Side-chain swaps in a minibinder against GEP4

Target, mitochondrial phosphatidylglycerophosphatase GEP4 from Pentapetalae: MWWKDLRATLSQRINVEGIGSSASVLVKDQHLALPHVLVPDVRYIDWGELQRRGFKGVVFDKDNTITVPYSLTIWDPLDASIERCKSVFGNDIAVFSNSAGLFEYDHDGSKASALEKAIGIKVIRHRVKKPAGTAEEIEKHFGCKSSQLVMVGDRPFTDIVYGNQNGFLTILTKPLSLAEEPFIVRQVRKLEMSLMNYWLKRGMKPISHNLLPDAMECVKDPPTL

Starting binder, 63 residues: METILPLEEDDKGYYILVRFNEDTGELKFYVYDEDGNLISSPPSERIYKLLAYVFEEASKYDR

The site is largely helical. In the starting model, the binder's first strand runs along the target's Phe183 to Ser194, and binder Phe20 rests on target Ser194, Leu195 and Tyr198. The binder's helix lies against a hydrophobic surface that includes Leu26, Val27, Phe157, Ile184, Val185 and Val188, and ends near polar loops carrying the target's Asp63, Tyr70 and Lys129. All structures and effects described here come from computation, and none has been measured at the bench.

1. The first mutant changes alanine 58 to phenylalanine. Ala58, in the binder's helix, sits against the target's Ile184, Val185 and Val188. The swap is predicted to diminish binding sharply, and the starting design stays. The mutant has no reliable bound arrangement. A methyl group probably fills the space between those three branched side chains, leaving no room for a ring.

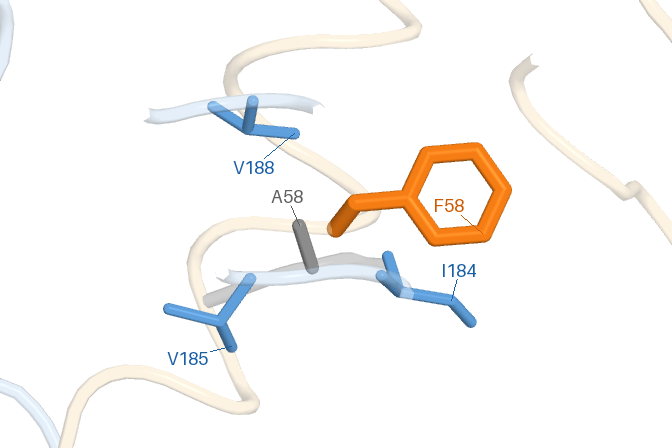
Alanine 58 to phenylalanine beside target Ile184, Val185 and Val188, with the old side chain gray, the new one orange and target residues blue. In every panel, a dashed line is a polar contact in that particular model; the discussion ignores those that don't recur across predictions.

2. Three helix swaps come together: arginine 46 to lysine, tyrosine 48 to isoleucine and tyrosine 53 to histidine. Arg46 grazes the target's Trp3 and Arg7, Tyr48 rests on its Val27, and Tyr53 has no lasting contact. The set is predicted to be tolerated, without a gain, and is not kept. Ile48 meets target Leu26 and Val27, His53 reaches Leu10, and Lys46 lies against the similarly charged Arg7. Added packing may offset repulsion, or each change may simply matter little.

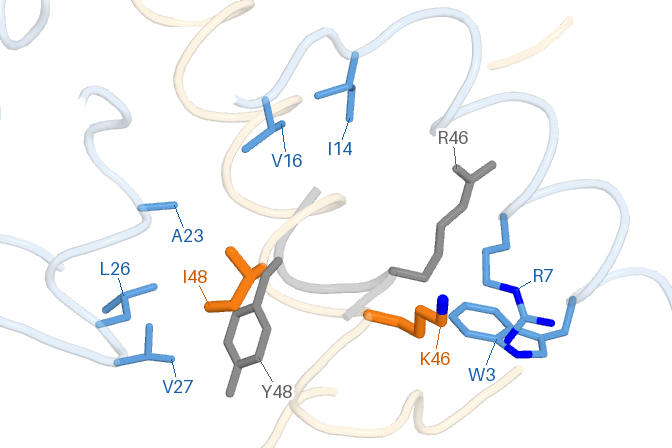
Tyrosine 48 to isoleucine and arginine 46 to lysine, with target residues including Trp3, Arg7, Leu26 and Val27.

3. This mutant combines leucine 7 to glutamine, phenylalanine 20 to methionine and arginine 46 to threonine. Leu7 is a loop residue with no regular partner, Phe20 on the second strand covers target Ser194, Leu195 and Tyr198, and Arg46 is at the fringe. The predicted effect is negative, so the swaps are dropped. The model cannot place this binder with confidence. Losing the flat ring of Phe20 is a plausible cause, but none of the three swaps is tested alone.

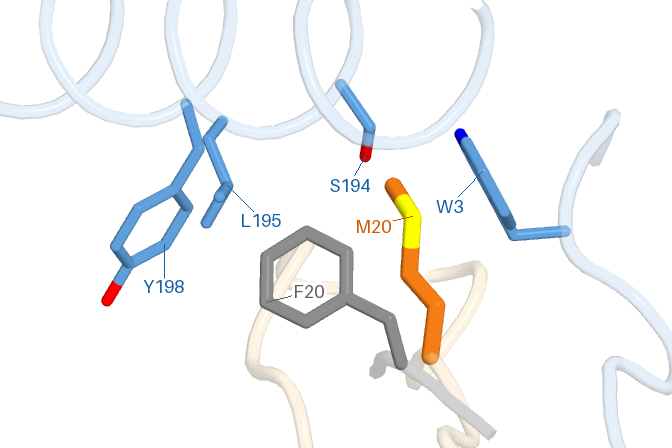
Phenylalanine 20 to methionine, with target Trp3, Ser194, Leu195 and Tyr198.

4. Arginine 46 to lysine now stands alone, at the position that brushes target Trp3 and Arg7. Predicted binding is essentially unchanged, and the starting design remains. Lys46 only skims target Leu10. The charge is conserved, and neither side chain appears to contribute much.

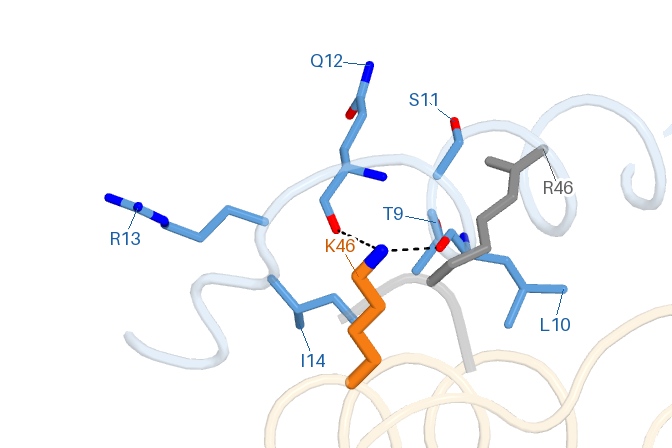
Arginine 46 to lysine near target Leu10 and Arg13, with the old binder laid onto the new pose.

5. Arginine 46 to glutamine removes the charge near target Trp3 and Arg7. This is predicted to be neutral and is not adopted. Gln46 makes glancing contact with Arg7, and the binder shifts. Its Asp23 gains a salt bridge to target Lys201, while its Glu56 loses both a bridge to Lys129 and an unfavorable approach to Glu104. Position 46 does not seem to need a positive charge.

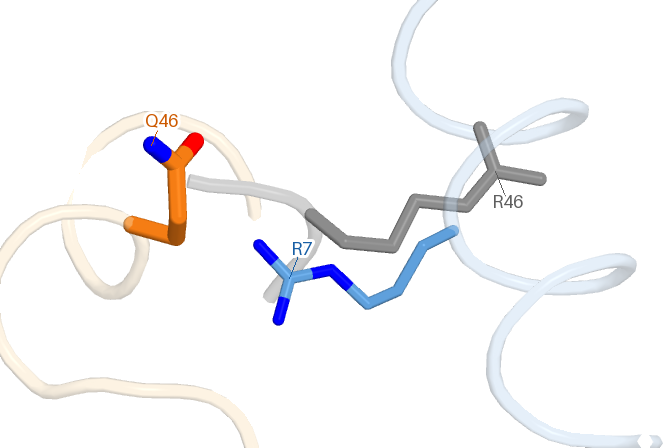
Arginine 46 to glutamine near target Arg7, with the old binder laid onto the new pose.

6. The next swap is glutamate 9 to lysine, in an acidic binder loop where Glu9 makes no consistent target contact. It is predicted to boost binding, and this mutant becomes the best design so far. Lys9 has no partner either, but the binder resettles: Thr3, Leu5 and Glu8 now lie against target Lys190, Leu191 and Ile184, respectively. Binder Met1 leaves Lys190 and Leu191, and Glu2 loses a backbone hydrogen bond to Lys190. The benefit looks indirect, perhaps from easing repulsion within the loop.

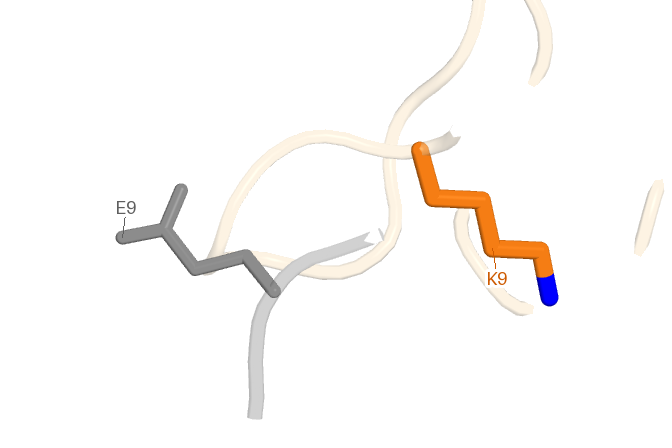
Glutamate 9 to lysine, with the old binder laid onto the new pose and no target residue close enough to draw.

7. At the binder's C-terminus comes arginine 63 to phenylalanine. Arg63 touches the target's Asp63 and Ser99, with a backbone hydrogen bond to the aspartate. The swap is predicted to make little difference and is left behind. Phe63 lies against target Lys62, Leu72, Ala100 and Lys111. In the shifted complex, binder Ala58 gains a backbone hydrogen bond to target Arg155, but Asp62 loses its salt bridge there and Tyr61 leaves Ile184. The tail seems to exchange one set of contacts for a comparable one.

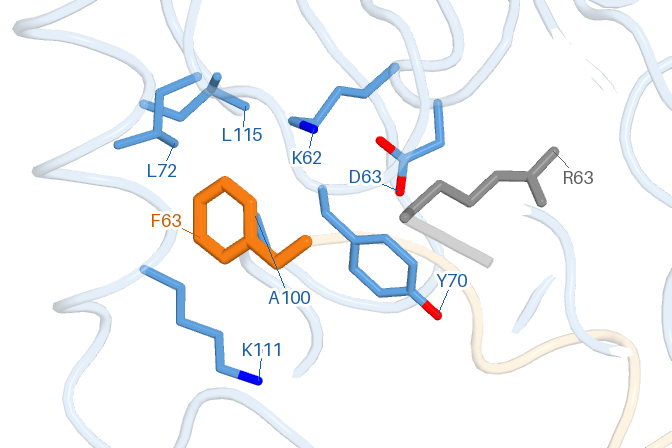
Binder arginine 63 to phenylalanine among target residues including Lys62, Asp63, Leu72, Ala100 and Lys111, with the old binder laid onto the new pose.

8. Proline 6 to leucine alters the first strand, where Pro6 rests on target Phe183. The change is predicted to be advantageous and joins Lys9 in the best design so far. Leu6 only lightly touches target Phe183 and Gln187, so direct packing hardly explains the gain. Leucine restores a backbone NH and allows more extended geometry, which may suit the strand.

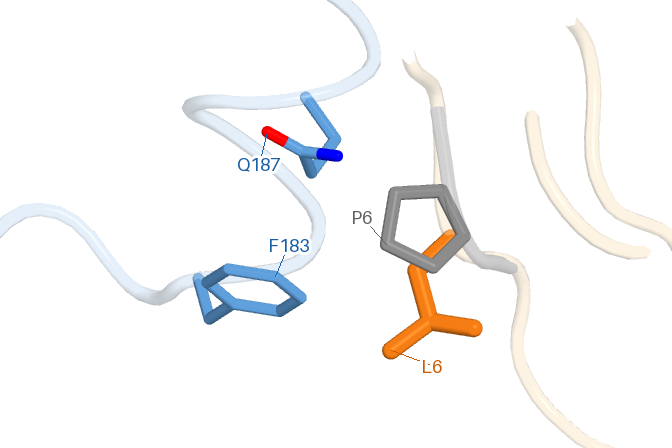
Proline 6 to leucine beside target Phe183 and Gln187.

9. Proline 43 to phenylalanine changes the loop just before the binder's helix, where Pro43 has no stable target contact. The predicted effect is strongly negative, and the swap is discarded. No dependable complex emerges. Proline may shape the turn into the helix, or the bulky ring may not fit.

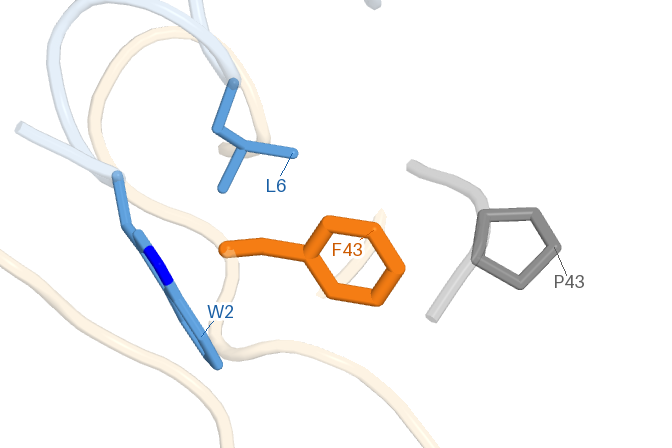
Proline 43 to phenylalanine near target Trp2 and Leu6, with the mutant laid onto the earlier design's pose.

10. This mutant carries tyrosine 15 to glutamate, leucine 27 to histidine and glutamate 56 to lysine. Tyr15 has no steady partner, and Leu27 on the third strand touches target Trp3 and Leu195. Glu56 forms a salt bridge with target Lys129 but also sits near Glu104. Together the swaps are predicted to boost binding, and all three enter the best design so far.

His27 lies against target Trp2, while Glu15 and Lys56 make no persistent contact. Binder Leu5 gains target Phe183, and Glu22 gains packing on Ser194 and a salt bridge to Lys201. Binder Thr24 and Arg63 lose backbone hydrogen bonds, and Ile47 leaves target Leu6. The bridge to Lys129 appears dispensable, but this mutant alone cannot apportion the credit.

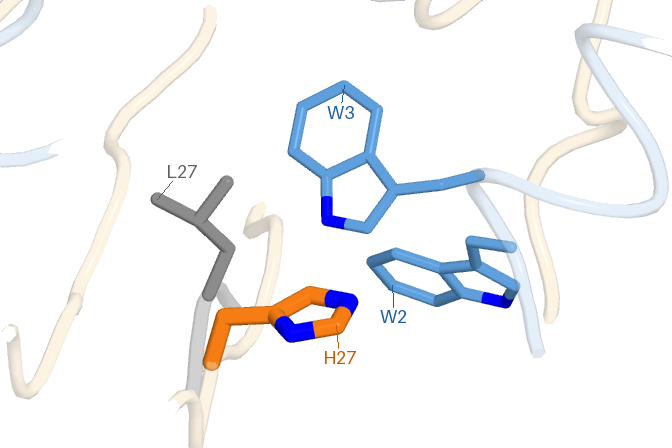
Leucine 27 to histidine beside target Trp2 and Trp3, with the old binder laid onto the new pose.

11. Histidine 27 to leucine reverses one of those swaps, at the contact with target Trp2. It is predicted to be very damaging, so His27 stays. Leu27 turns to Trp3, and the binder moves. Its Phe29 gains target Leu6, but its Glu2 loses the salt bridge to Lys190 and its Leu5 leaves Phe183. Histidine therefore matters in this background, possibly because its ring against Trp2 holds the sheet in position.

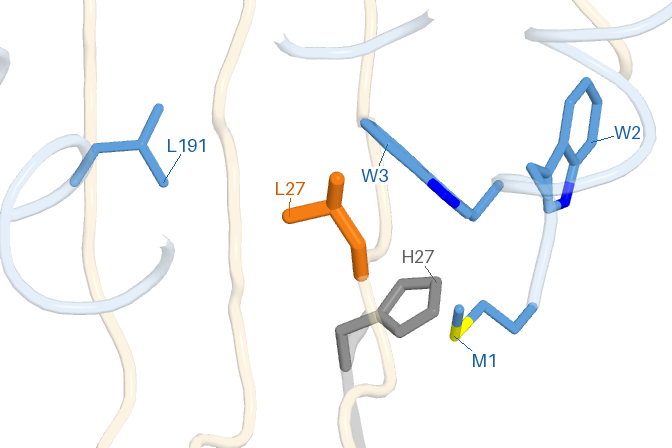
Histidine 27 to leucine, with target Met1, Trp2, Trp3 and Leu191.

12. Proline 43 to phenylalanine is tried on the updated binder, where Pro43 still lacks a regular target contact. Predicted binding falls steeply, and proline is retained. Again the binder cannot be placed reliably. The same result in two backgrounds suggests a local structural requirement.

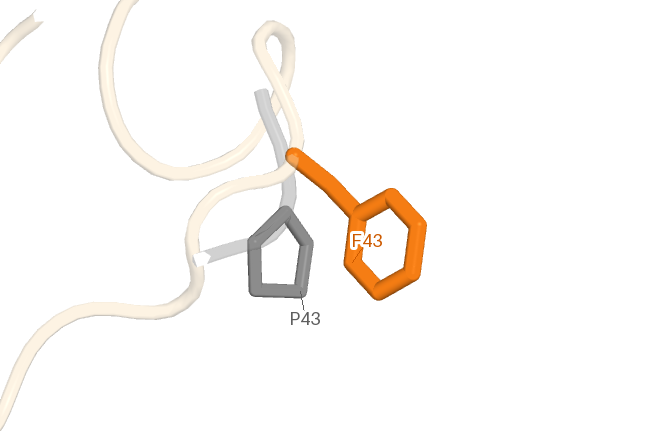
Proline 43 to phenylalanine, with no target residue close enough to draw.

13. Threonine 3 to isoleucine changes a first-strand residue that at this stage has no steady contact. The swap is predicted to diminish binding greatly and is not kept. Ile3 packs against target Lys190, while binder Glu2 and Ile4 both lose that residue, salt bridge included. One new hydrophobic contact apparently displaces a more useful arrangement.

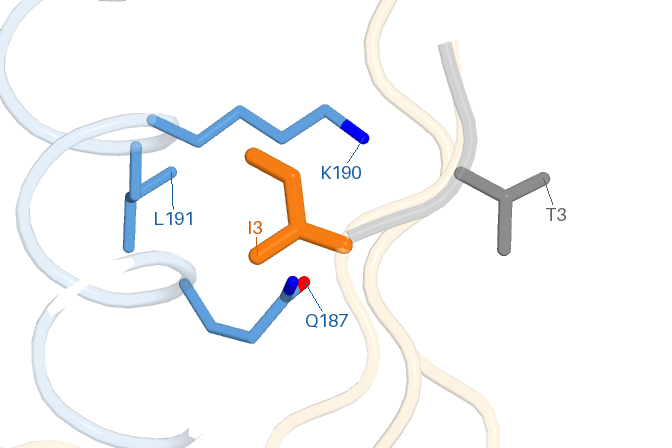
Threonine 3 to isoleucine near target Gln187, Lys190 and Leu191, with the old binder laid onto the new pose.

14. Leucine 6 to proline restores the original residue where Leu6 now rests on target Gln187. The predicted effect is negative, and leucine remains. Pro6 makes a backbone hydrogen bond to Gln187, Leu5 packs there too, and His27 gains hydrogen bonds to target Trp2 and Ser194. However, binder Glu2 and Ile4 again lose Lys190. As in mutant 8, leucine is preferred, probably for its effect on how the strand lies.

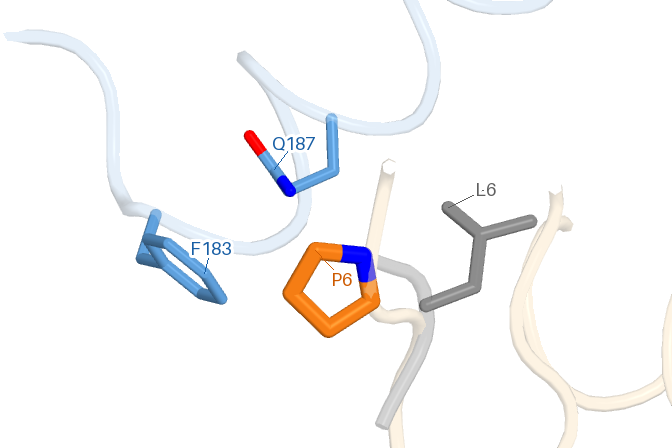
Leucine 6 to proline beside target Phe183 and Gln187, with the old binder laid onto the new pose.

15. Glycine 25 to proline sits at the start of the third strand, where Gly25 grazes target Tyr198. This is predicted to be severely damaging, and glycine stays. The model finds no convincing way to seat the binder. Proline probably cannot adopt the backbone shape that glycine allows coming out of the turn.

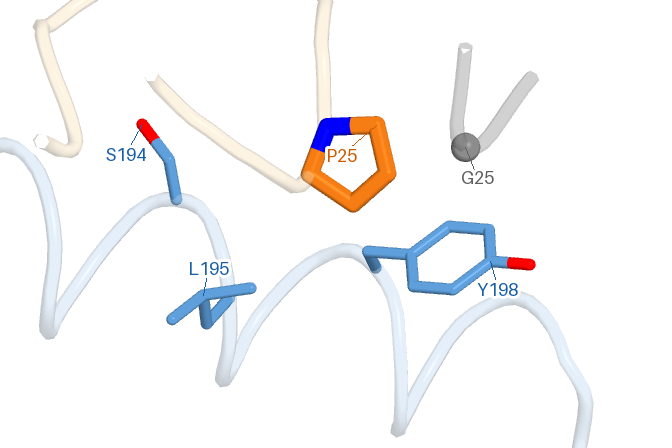
Glycine 25 to proline near target Ser194, Leu195 and Tyr198, with the mutant laid onto the earlier design's pose.

The best design overall is mutant 10, which differs from the start by Leu6, Lys9, Glu15, His27 and Lys56. It is predicted to bind far better than the starting design, with a confidently modelled interface.

Its sequence: METILLLEKDDKGYEILVRFNEDTGEHKFYVYDEDGNLISSPPSERIYKLLAYVFKEASKYDR

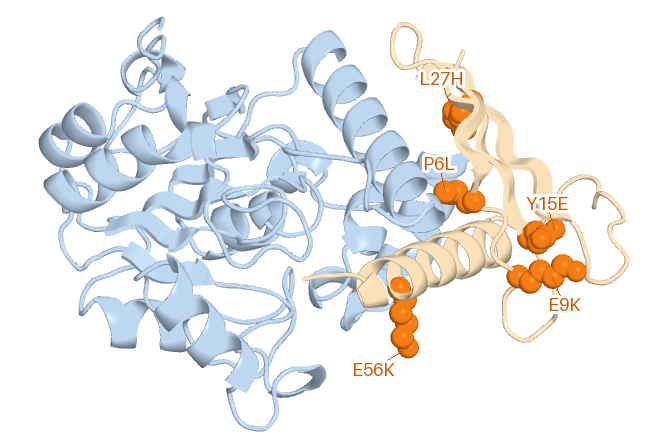
The whole final complex, with the target pale blue, the binder pale orange and side chains that differ from the start as orange spheres.

The predictions favor a binder that covers the target's hydrophobic helices with closely fitted side chains. Binder position 58 should stay small against Ile184, Val185 and Val188. Around it, Phe55 spans target Leu26, Phe157, Val188 and Leu191, while Leu51, Val54 and Tyr61 extend the packing, although these four are never varied. His27 against target Trp2 is favored over leucine, and the aromatic Phe20 on Leu195 and Tyr198 is probably worth keeping.

At the edges, the favored model pairs binder acids with target bases: Glu2 with Lys190, Glu22 and Asp23 with Lys201, Glu45 with Arg13, and Asp62 with Arg155. The Lys190 pairing has the most support, since it disappears in three mutants with weaker predicted binding. Leu6 and Lys9 appear to help by positioning the first strand, while positions 46 and 63 show some latitude. The predictions argue against a bulky ring at 58 or 43, isoleucine at 3, and proline at 6 or 25.